# Tuning a nanobody against a bacterial SWIM zinc finger protein

The target, a bacterial SWIM zinc finger family protein (possibly just one domain of it): MDLMTFIGKSSEANIGKAIREFSFRPPRVEIVEERENLVKAYVSTSEGGNFAVMLSEDTASCGCRDNFQKGEICKHILVLVFHLIKERNP

The starting nanobody (VHH): QVQLQESGGGLVQSGGSLRLSCAASRNDVKLVAMGWYRQAPGNQRELVASILSSGDTDYVDSVKGRFTISRDIAENTVYLQMNSLNPEDTAVYYCKGVEFLRFNPIDYWGKGTQVTVSS

A model of the two together, with the target as the first chain:
Amino acid sequence: MDLMTFIGKSSEANIGKAIREFSFRPPRVEIVEERENLVKAYVSTSEGGNFAVMLSEDTASCGCRDNFQKGEICKHILVLVFHLIKERNP
Amino acid sequence: QVQLQESGGGLVQSGGSLRLSCAASRNDVKLVAMGWYRQAPGNQRELVASILSSGDTDYVDSVKGRFTISRDIAENTVYLQMNSLNPEDTAVYYCKGVEFLRFNPIDYWGKGTQVTVSS
Repeated sequence: MDLMTFIGKSSEANIGKAIREFSFRPPRVEIVEERENLVKAYVSTSEGGNFAVMLSEDTASCGCRDNFQKGEICKHILVLVFHLIKERNP
Repeated sequence: QVQLQESGGGLVQSGGSLRLSCAASRNDVKLVAMGWYRQAPGNQRELVASILSSGDTDYVDSVKGRFTISRDIAENTVYLQMNSLNPEDTAVYYCKGVEFLRFNPIDYWGKGTQVTVSS
């Protein structure tokens, strides 16, 4: 799974929101399942909610409005992506 | 590499004001976010405020209405205007900057500046 692909599909606005959460208001990331081509997690940010996030090959989903209703790579997906990148390249 | 340097700390009476500044060592490195933390003796370092390069700000509840964060993007500098200070604001204040490099948020910290509010 190429995590950089999800960042490349993201808007600058959503990247900024995710960086603020990741760097200043540490989100809660709870990995439920992690395989080579599949990650399932719950993500909570400072705005609240505990959203199920899934990464599968080149596809990402989240139950939040920005992803579920608008199809965006939301801040919750990006927070998970940053978490995984940092975990794999400490 | 980016180095951050805080200034403007000091001793002030309750009800007073201070303005903190934090300058990055380079103007040519884009910091996508900057912010302020503080740490009182015996406590963990806590967020005070942050600002994105877009100008979007975020404050913790305890400082809302009293503190104002701003930045000068051209000078890679962030400011914290602190009004209506009280002894509970006494802490070492740290600047933080974030660079988005090779798809990673990279954190830079200042050395800190002491703010002491006397009753």

The site centres on a helical stretch of the target that presents I15, G16, I19, R20, F22, S23 and F24, followed by R25 in a loop. Target M4, I7 and F82, also helical, extend the surface. Numbering runs sequentially along each chain, without an antibody scheme.

In the starting complex, binder A33, Y37, L47, S50, K96 and V98 surround target F24, while binder Y37 and K96 also hydrogen-bond to the nearby target backbone. In CDR2, D56 and D58 form salt bridges with target R20 and R25, respectively. In CDR3, F100 lies against target I15, I19 and F82, F103 against target M4 and I7, and P105 against target F22 and F82.

All structures and binding effects here are computed rather than measured, so they may be mistaken. Each mutant is built on and compared with the working design, meaning the best sequence so far, and every substitution is in the binder.

## CDR2 and the surface facing target R20 and F24

With L52F in CDR2, predicted affinity falls sharply. The original leucine rests against target G16 and R20, where the glycine's lack of a side chain lets it approach the helix closely. The mutant cannot be placed on the target with confidence, so there are no new contacts to inspect. A reasonable inference is that a broad, rigid ring fits this spot poorly, even though it is just as nonpolar.

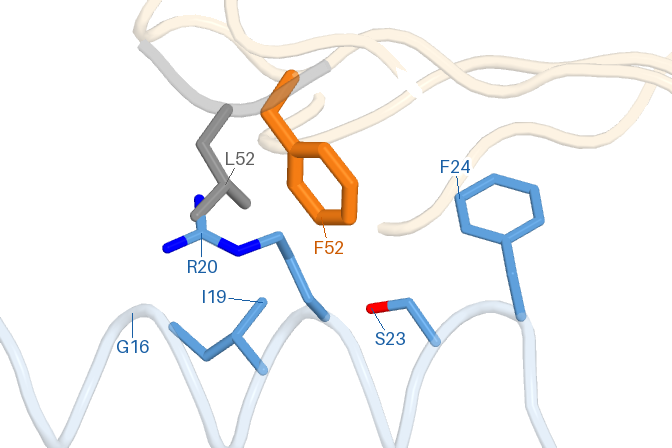
L52F beside target G16, I19, R20, S23 and F24, with the old side chain in gray, the new one in orange and target residues in blue. Here and below, any dashes link polar atoms that lie close in one sampled model; the text goes by what most predictions agree on, which may be fewer bonds.

G35M+N104M puts methionines into CDR1 and CDR3, and predicted affinity falls a long way. Beforehand, binder G35 only grazes target F24, and binder N104 only grazes target I85. Afterwards, no reliable binding geometry emerges. A glycine next to an aromatic ring may be providing room that methionine would take away, but this pair does not show which substitution is responsible.

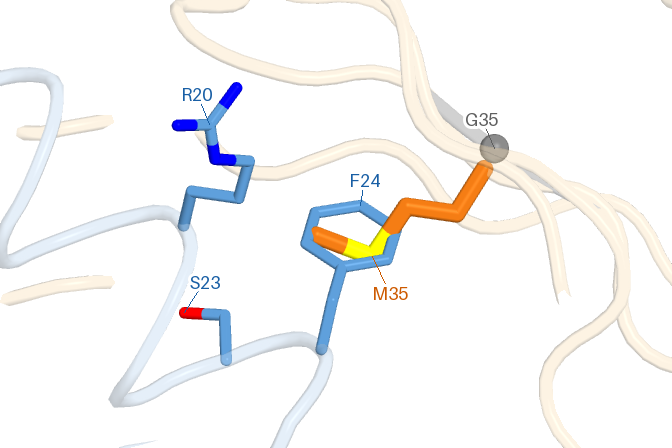
G35M overlaid on the earlier design's pose, with target R20, S23 and F24.

Predicted affinity falls with L52Y, though less than with phenylalanine. The leucine's fit against target G16 and R20 again gives way to an uncertain pose. Both aromatics do worse than leucine, which suggests that the position prefers a smaller, branched shape. Nothing in the contacts explains why tyrosine costs less.

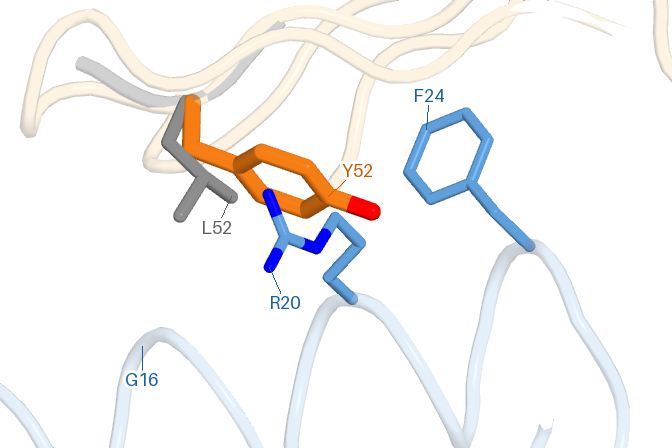
L52Y superimposed on the earlier design's pose, near target G16, R20 and F24.

D56N, also in CDR2, leaves predicted affinity about where it was. The aspartate's salt bridge to target R20 is replaced by hydrogen bonds to the same arginine from the asparagine's side chain and backbone. Elsewhere, binder N104 settles against target I85. A neutral polar partner of similar size thus appears adequate for this arginine, perhaps because an exposed ion pair offers little advantage in water. The working design keeps D56.

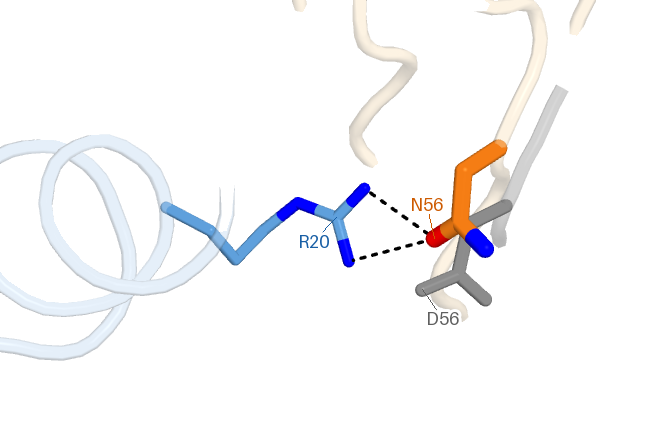
D56N shown with target R20.

## The base of CDR3 and the neighbouring CDRs

For D107L, near the end of CDR3, the fall in predicted affinity is large. The aspartate makes only marginal contact with target S23, yet the leucine mutant has no dependable pose. So light a contact hardly accounts for the result. The aspartate may help shape the loop or suit a polar environment, and leucine could do neither in the same way.

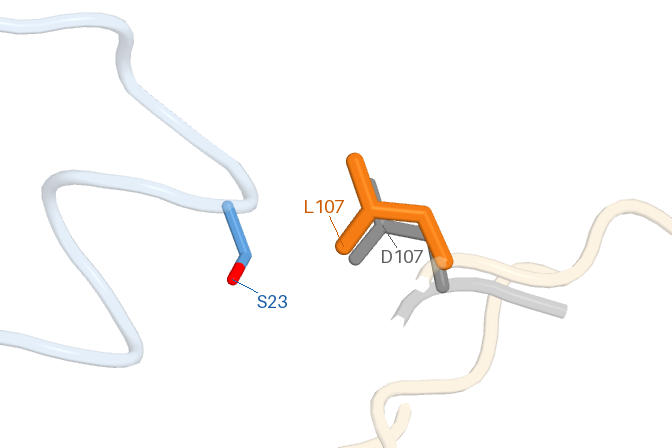
D107L next to target S23.

A33G+V98T alters CDR1 and CDR3 together, and predicted affinity falls steeply. Binder A33 normally touches target F24, and binder V98 touches target S23 and F24. The mutant's placement is too uncertain to read. Glycine removes a methyl group and loosens the backbone, while threonine swaps one of valine's methyls for a hydroxyl. Either could degrade the nonpolar lining around the target's ring, and their effects cannot be separated here.

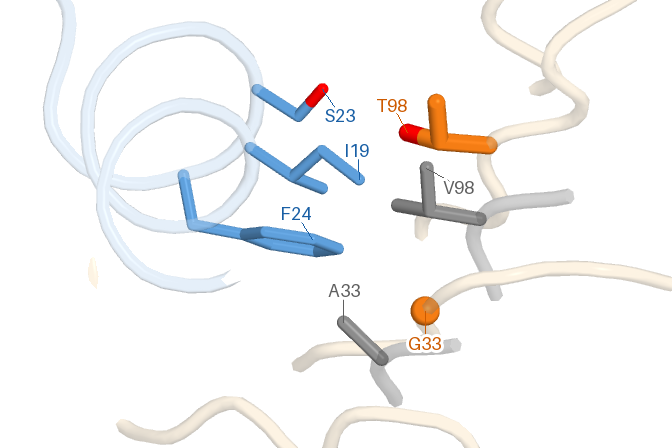
A33G+V98T with target I19, S23 and F24.

There is essentially no change in predicted affinity with S53N+G55D. Neither CDR2 position holds a steady contact with the target, before or after. That probably explains why extra bulk and a new charge are tolerated here, so close in sequence to the sensitive binder L52. The pair is not carried forward.

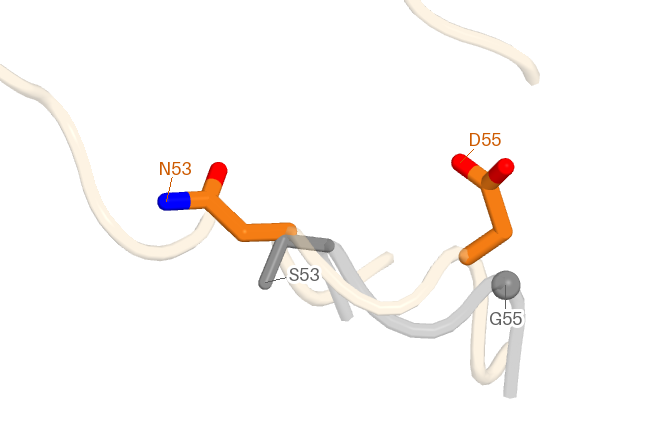
S53N+G55D, with no target residue near enough to be drawn.

Another CDR2 pair, S50R+D56T, makes predicted affinity fall heavily. In the working design, S50 sits against target F24 and D56 pairs with target R20, whereas the mutant yields no trustworthy complex. An arginine could crowd the target's ring and bring positive charge near target R20, just as the neighbouring acid disappears. D56N suggests that losing the charge alone is tolerable, but threonine has a different shape and may share the blame.

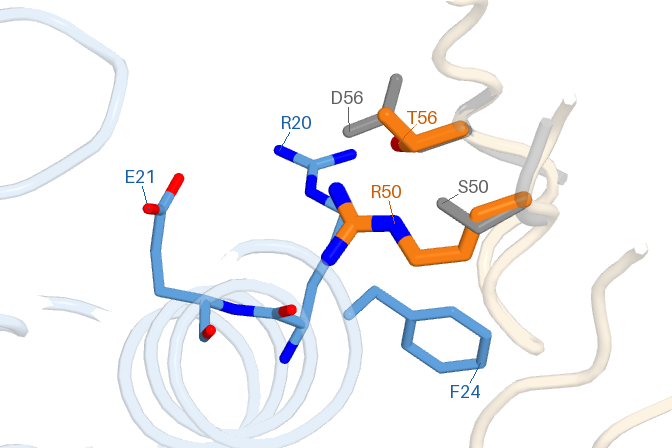
S50R+D56T laid onto the earlier design's pose, alongside target R20, E21 and F24.

When the substitution is D107H, predicted affinity falls. The aspartate's glancing contact with target S23 is all there is to go on, because the histidine mutant's position is unresolved. Histidine can hydrogen-bond and costs less than leucine, which would fit a preference for a small polar or acidic residue, although that remains an inference. The working design is still the starting sequence.

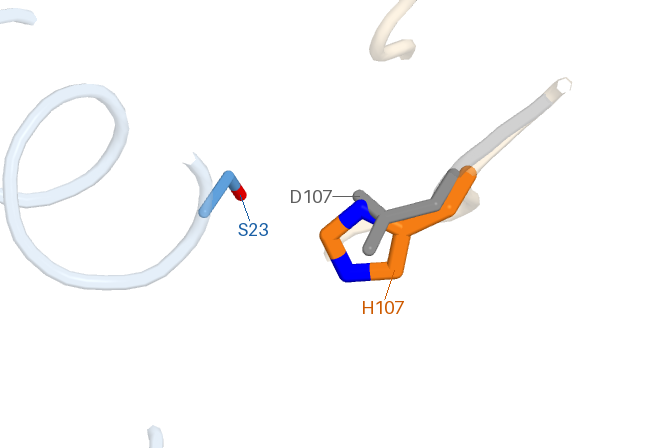
D107H placed on the earlier design's pose, beside target S23.

## The CDR3 loop and the floor beneath target F24

With N104L in CDR3, predicted affinity rises sharply. Where asparagine merely brushes target I85, leucine nestles among target F22, F82, I85 and K86. Aromatic rings, an isoleucine and the hydrocarbon stem of a lysine make a largely nonpolar patch, which a leucine can cover without burying an unsatisfied amide. That gain apparently outweighs the loss of binder Y37's hydrogen bond to the backbone of target F24.

N104L joins the working design. It also makes G35M the likelier culprit in G35M+N104M, although methionine at binder position 104 need not behave like leucine.

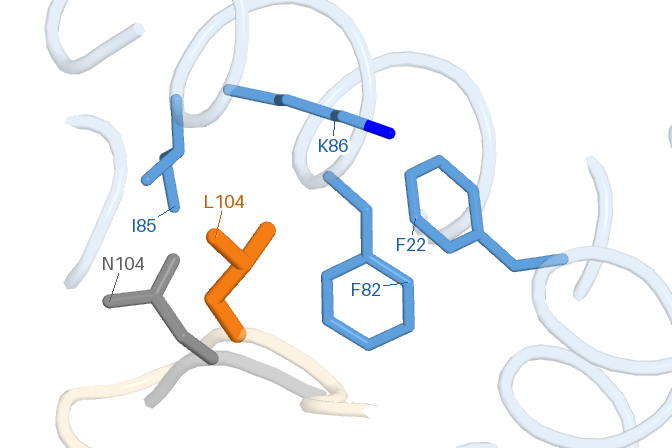
N104L among target F22, F82, I85 and K86.

On this new background, G35D brings a large fall in predicted affinity. The glycine lies just within reach of target F24, and with aspartate there the complex cannot be modelled reliably. The likely problem is a side chain intruding on the ring's space, compounded by the cost of taking a carboxylate out of water.

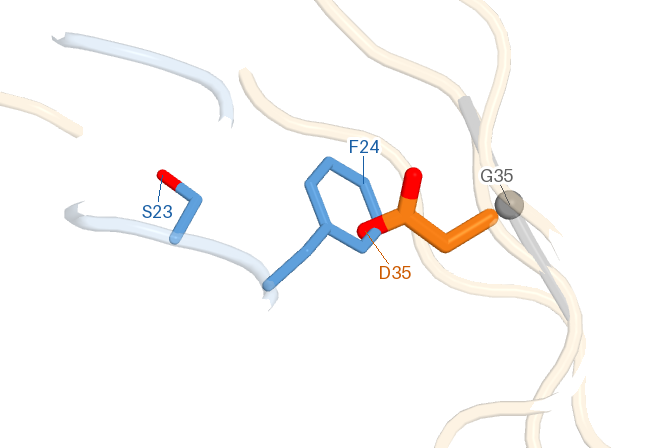
G35D overlaid on the earlier design's pose, with target S23 and F24.

G35H also sends predicted affinity far down. Once more, light contact with target F24 is replaced by no convincing arrangement at all. Methionine (as part of a pair), aspartate and histidine differ widely in chemistry, yet all accompany large falls. The simplest reading is steric: the space above binder G35 is needed to accommodate the target.

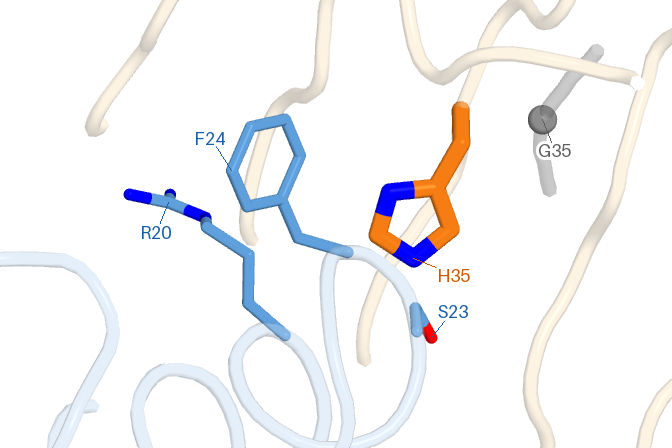
G35H near target R20, S23 and F24.

Predicted affinity rises with E99R+F103Y, both in CDR3. Binder position 99 has no persistent target contact as either glutamate or arginine, and Y103 covers target M4 and I7 just as the phenylalanine does. The contacts therefore leave the gain unexplained. The charge reversal might affect the loop or its electrostatics, or the hydroxyl might suit a partly exposed edge, but neither substitution can be credited alone. Both enter the working design alongside N104L.

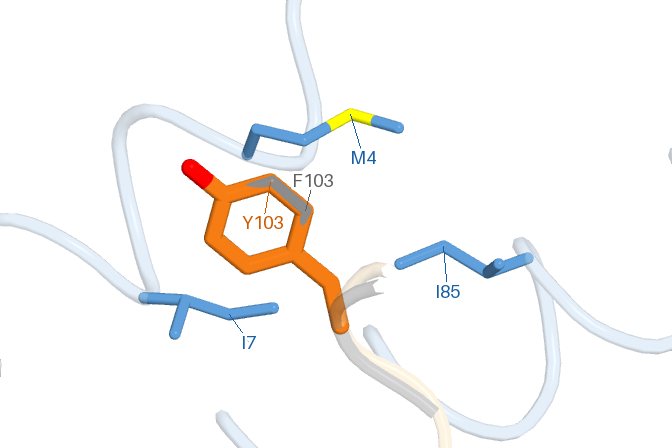
F103Y with target M4, I7 and I85.

## The side chains around target I19 and S23

V32I adds a single carbon in CDR1, and predicted affinity falls. Isoleucine leans on target I19, as valine does, but binder L104 loses its contact with target F22. The extra bulk seems to gain no new partner while shifting the fit enough to disturb CDR3. Even a conservative substitution can be felt elsewhere in the interface.

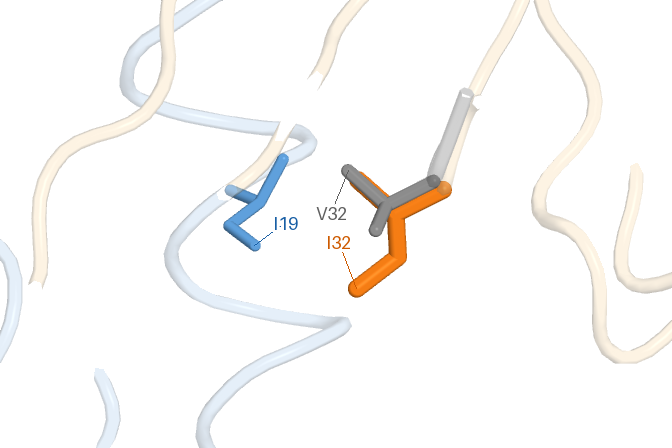
V32I beside target I19.

Combining it with a CDR3 substitution, as V32I+V98F, makes predicted affinity fall far below that of the working design. Binder I32 still meets target I19, but F98 lies against target I19 and S23, giving up valine's contact with target F24. Target R20 also loses its packing with binder L52 and both its salt bridge and its hydrogen bond with binder D56.

In exchange, binder Y37 regains its hydrogen bond to the target F24 backbone, and binder D107 forms a salt bridge with target K86. Since V32I alone costs less, the phenylalanine appears to add damage, plausibly by levering the target away from CDR2.

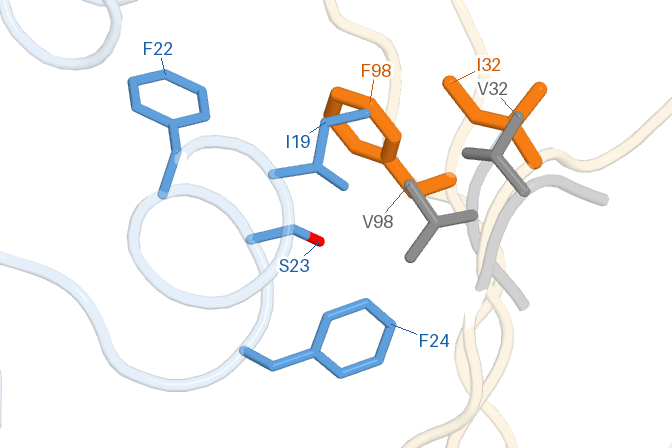
V32I+V98F with target I19, F22, S23 and F24.

For Y59L+F100E, spanning CDR2 and CDR3, predicted affinity falls steeply. The backbone of binder Y59 hydrogen-bonds to target R25, which L59 scarcely reaches. Binder F100 spans target I15, I19 and F82, whereas E100 keeps only I19. Binder L104 also comes away from target F22 and F82, although the bond from binder Y37 to the target F24 backbone returns. Putting a charge into a hydrophobic cluster is a plausible main cause, but Y59L may contribute too.

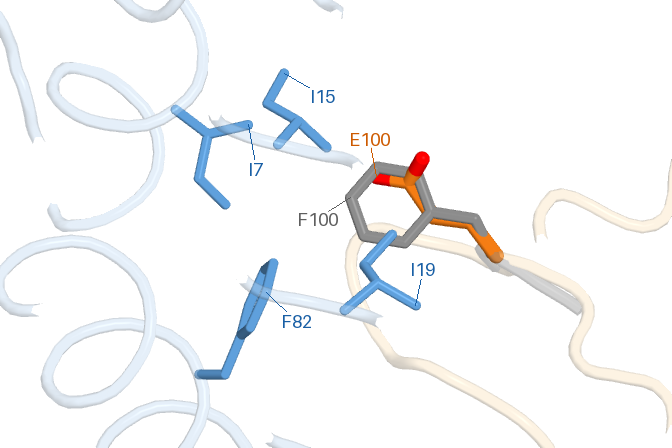
F100E among target I7, I15, I19 and F82.

The single substitution V98S lowers predicted affinity. Valine's packing against target S23 and F24 is traded for a hydrogen bond to target S23, and binder L104 slips off target F22. Other contacts appear: binder K30 pairs with target E12, binder Y37 bonds to the target F24 backbone, and binder S50 touches target R20. These seemingly cannot replace the lost nonpolar fit. Together with the paired threonine and phenylalanine mutants, this suggests that binder position 98 needs both modest size and hydrophobicity, and V98 stays.

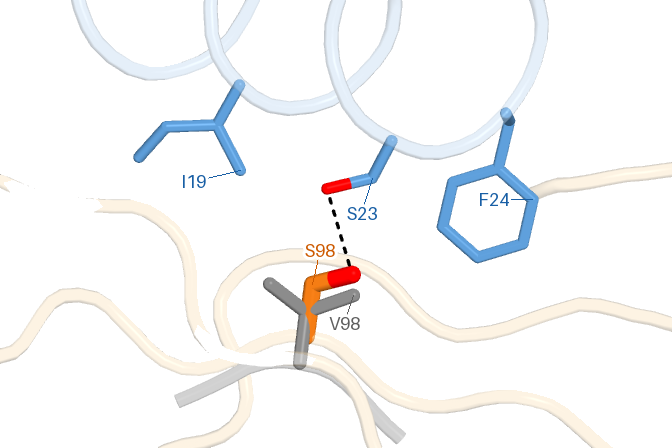
V98S with target I19, S23 and F24.

## The interface as a whole

The best design overall is E99R+F103Y+N104L, with a confidently modelled interface and predicted affinity far above that of the start.

Its sequence: QVQLQESGGGLVQSGGSLRLSCAASRNDVKLVAMGWYRQAPGNQRELVASILSSGDTDYVDSVKGRFTISRDIAENTVYLQMNSLNPEDTAVYYCKGVRFLRYLPIDYWGKGTQVTVSS

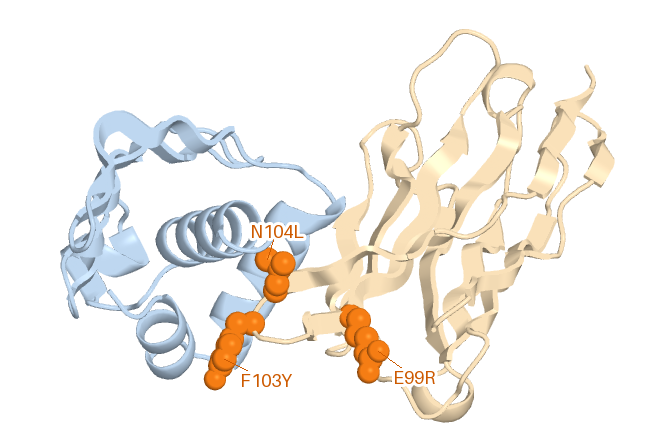
The whole final complex, with the target in pale blue, the binder in pale orange and the side chains of E99R+F103Y+N104L as orange spheres.

The predictions favor a binder that covers the target's hydrophobic surface with CDR3. The clearest gain comes from leucine at binder position 104, against target F22, F82, I85 and K86. Around it, the binder keeps an aromatic F100 on target I15, I19 and F82, P105 on target I19, F22 and F82, and an aromatic at 103 on target M4 and I7. Y103 and R99 are supported only as a pair.

They also favor leaving room for target F24. That means glycine at binder position 35, small residues at 33 and 50, and valine at 98, with Y37, L47 and K96 completing the pocket and Y37 and K96 bonding to the backbone of target S23. Along the helix, binder V32 and L52 are preferred over the larger replacements tried.

At the polar edge, target R20 is served about equally by aspartate or asparagine at binder position 56, while binder D58 and the Y59 backbone hold target R25. Binder D107, which hydrogen-bonds to target S23 in the final model, is best left as aspartate. The things to avoid, on these predictions, are added bulk where the fit is already close, polar or charged groups in the hydrophobic patches, and new hydrogen bonds or salt bridges bought at the expense of nonpolar packing.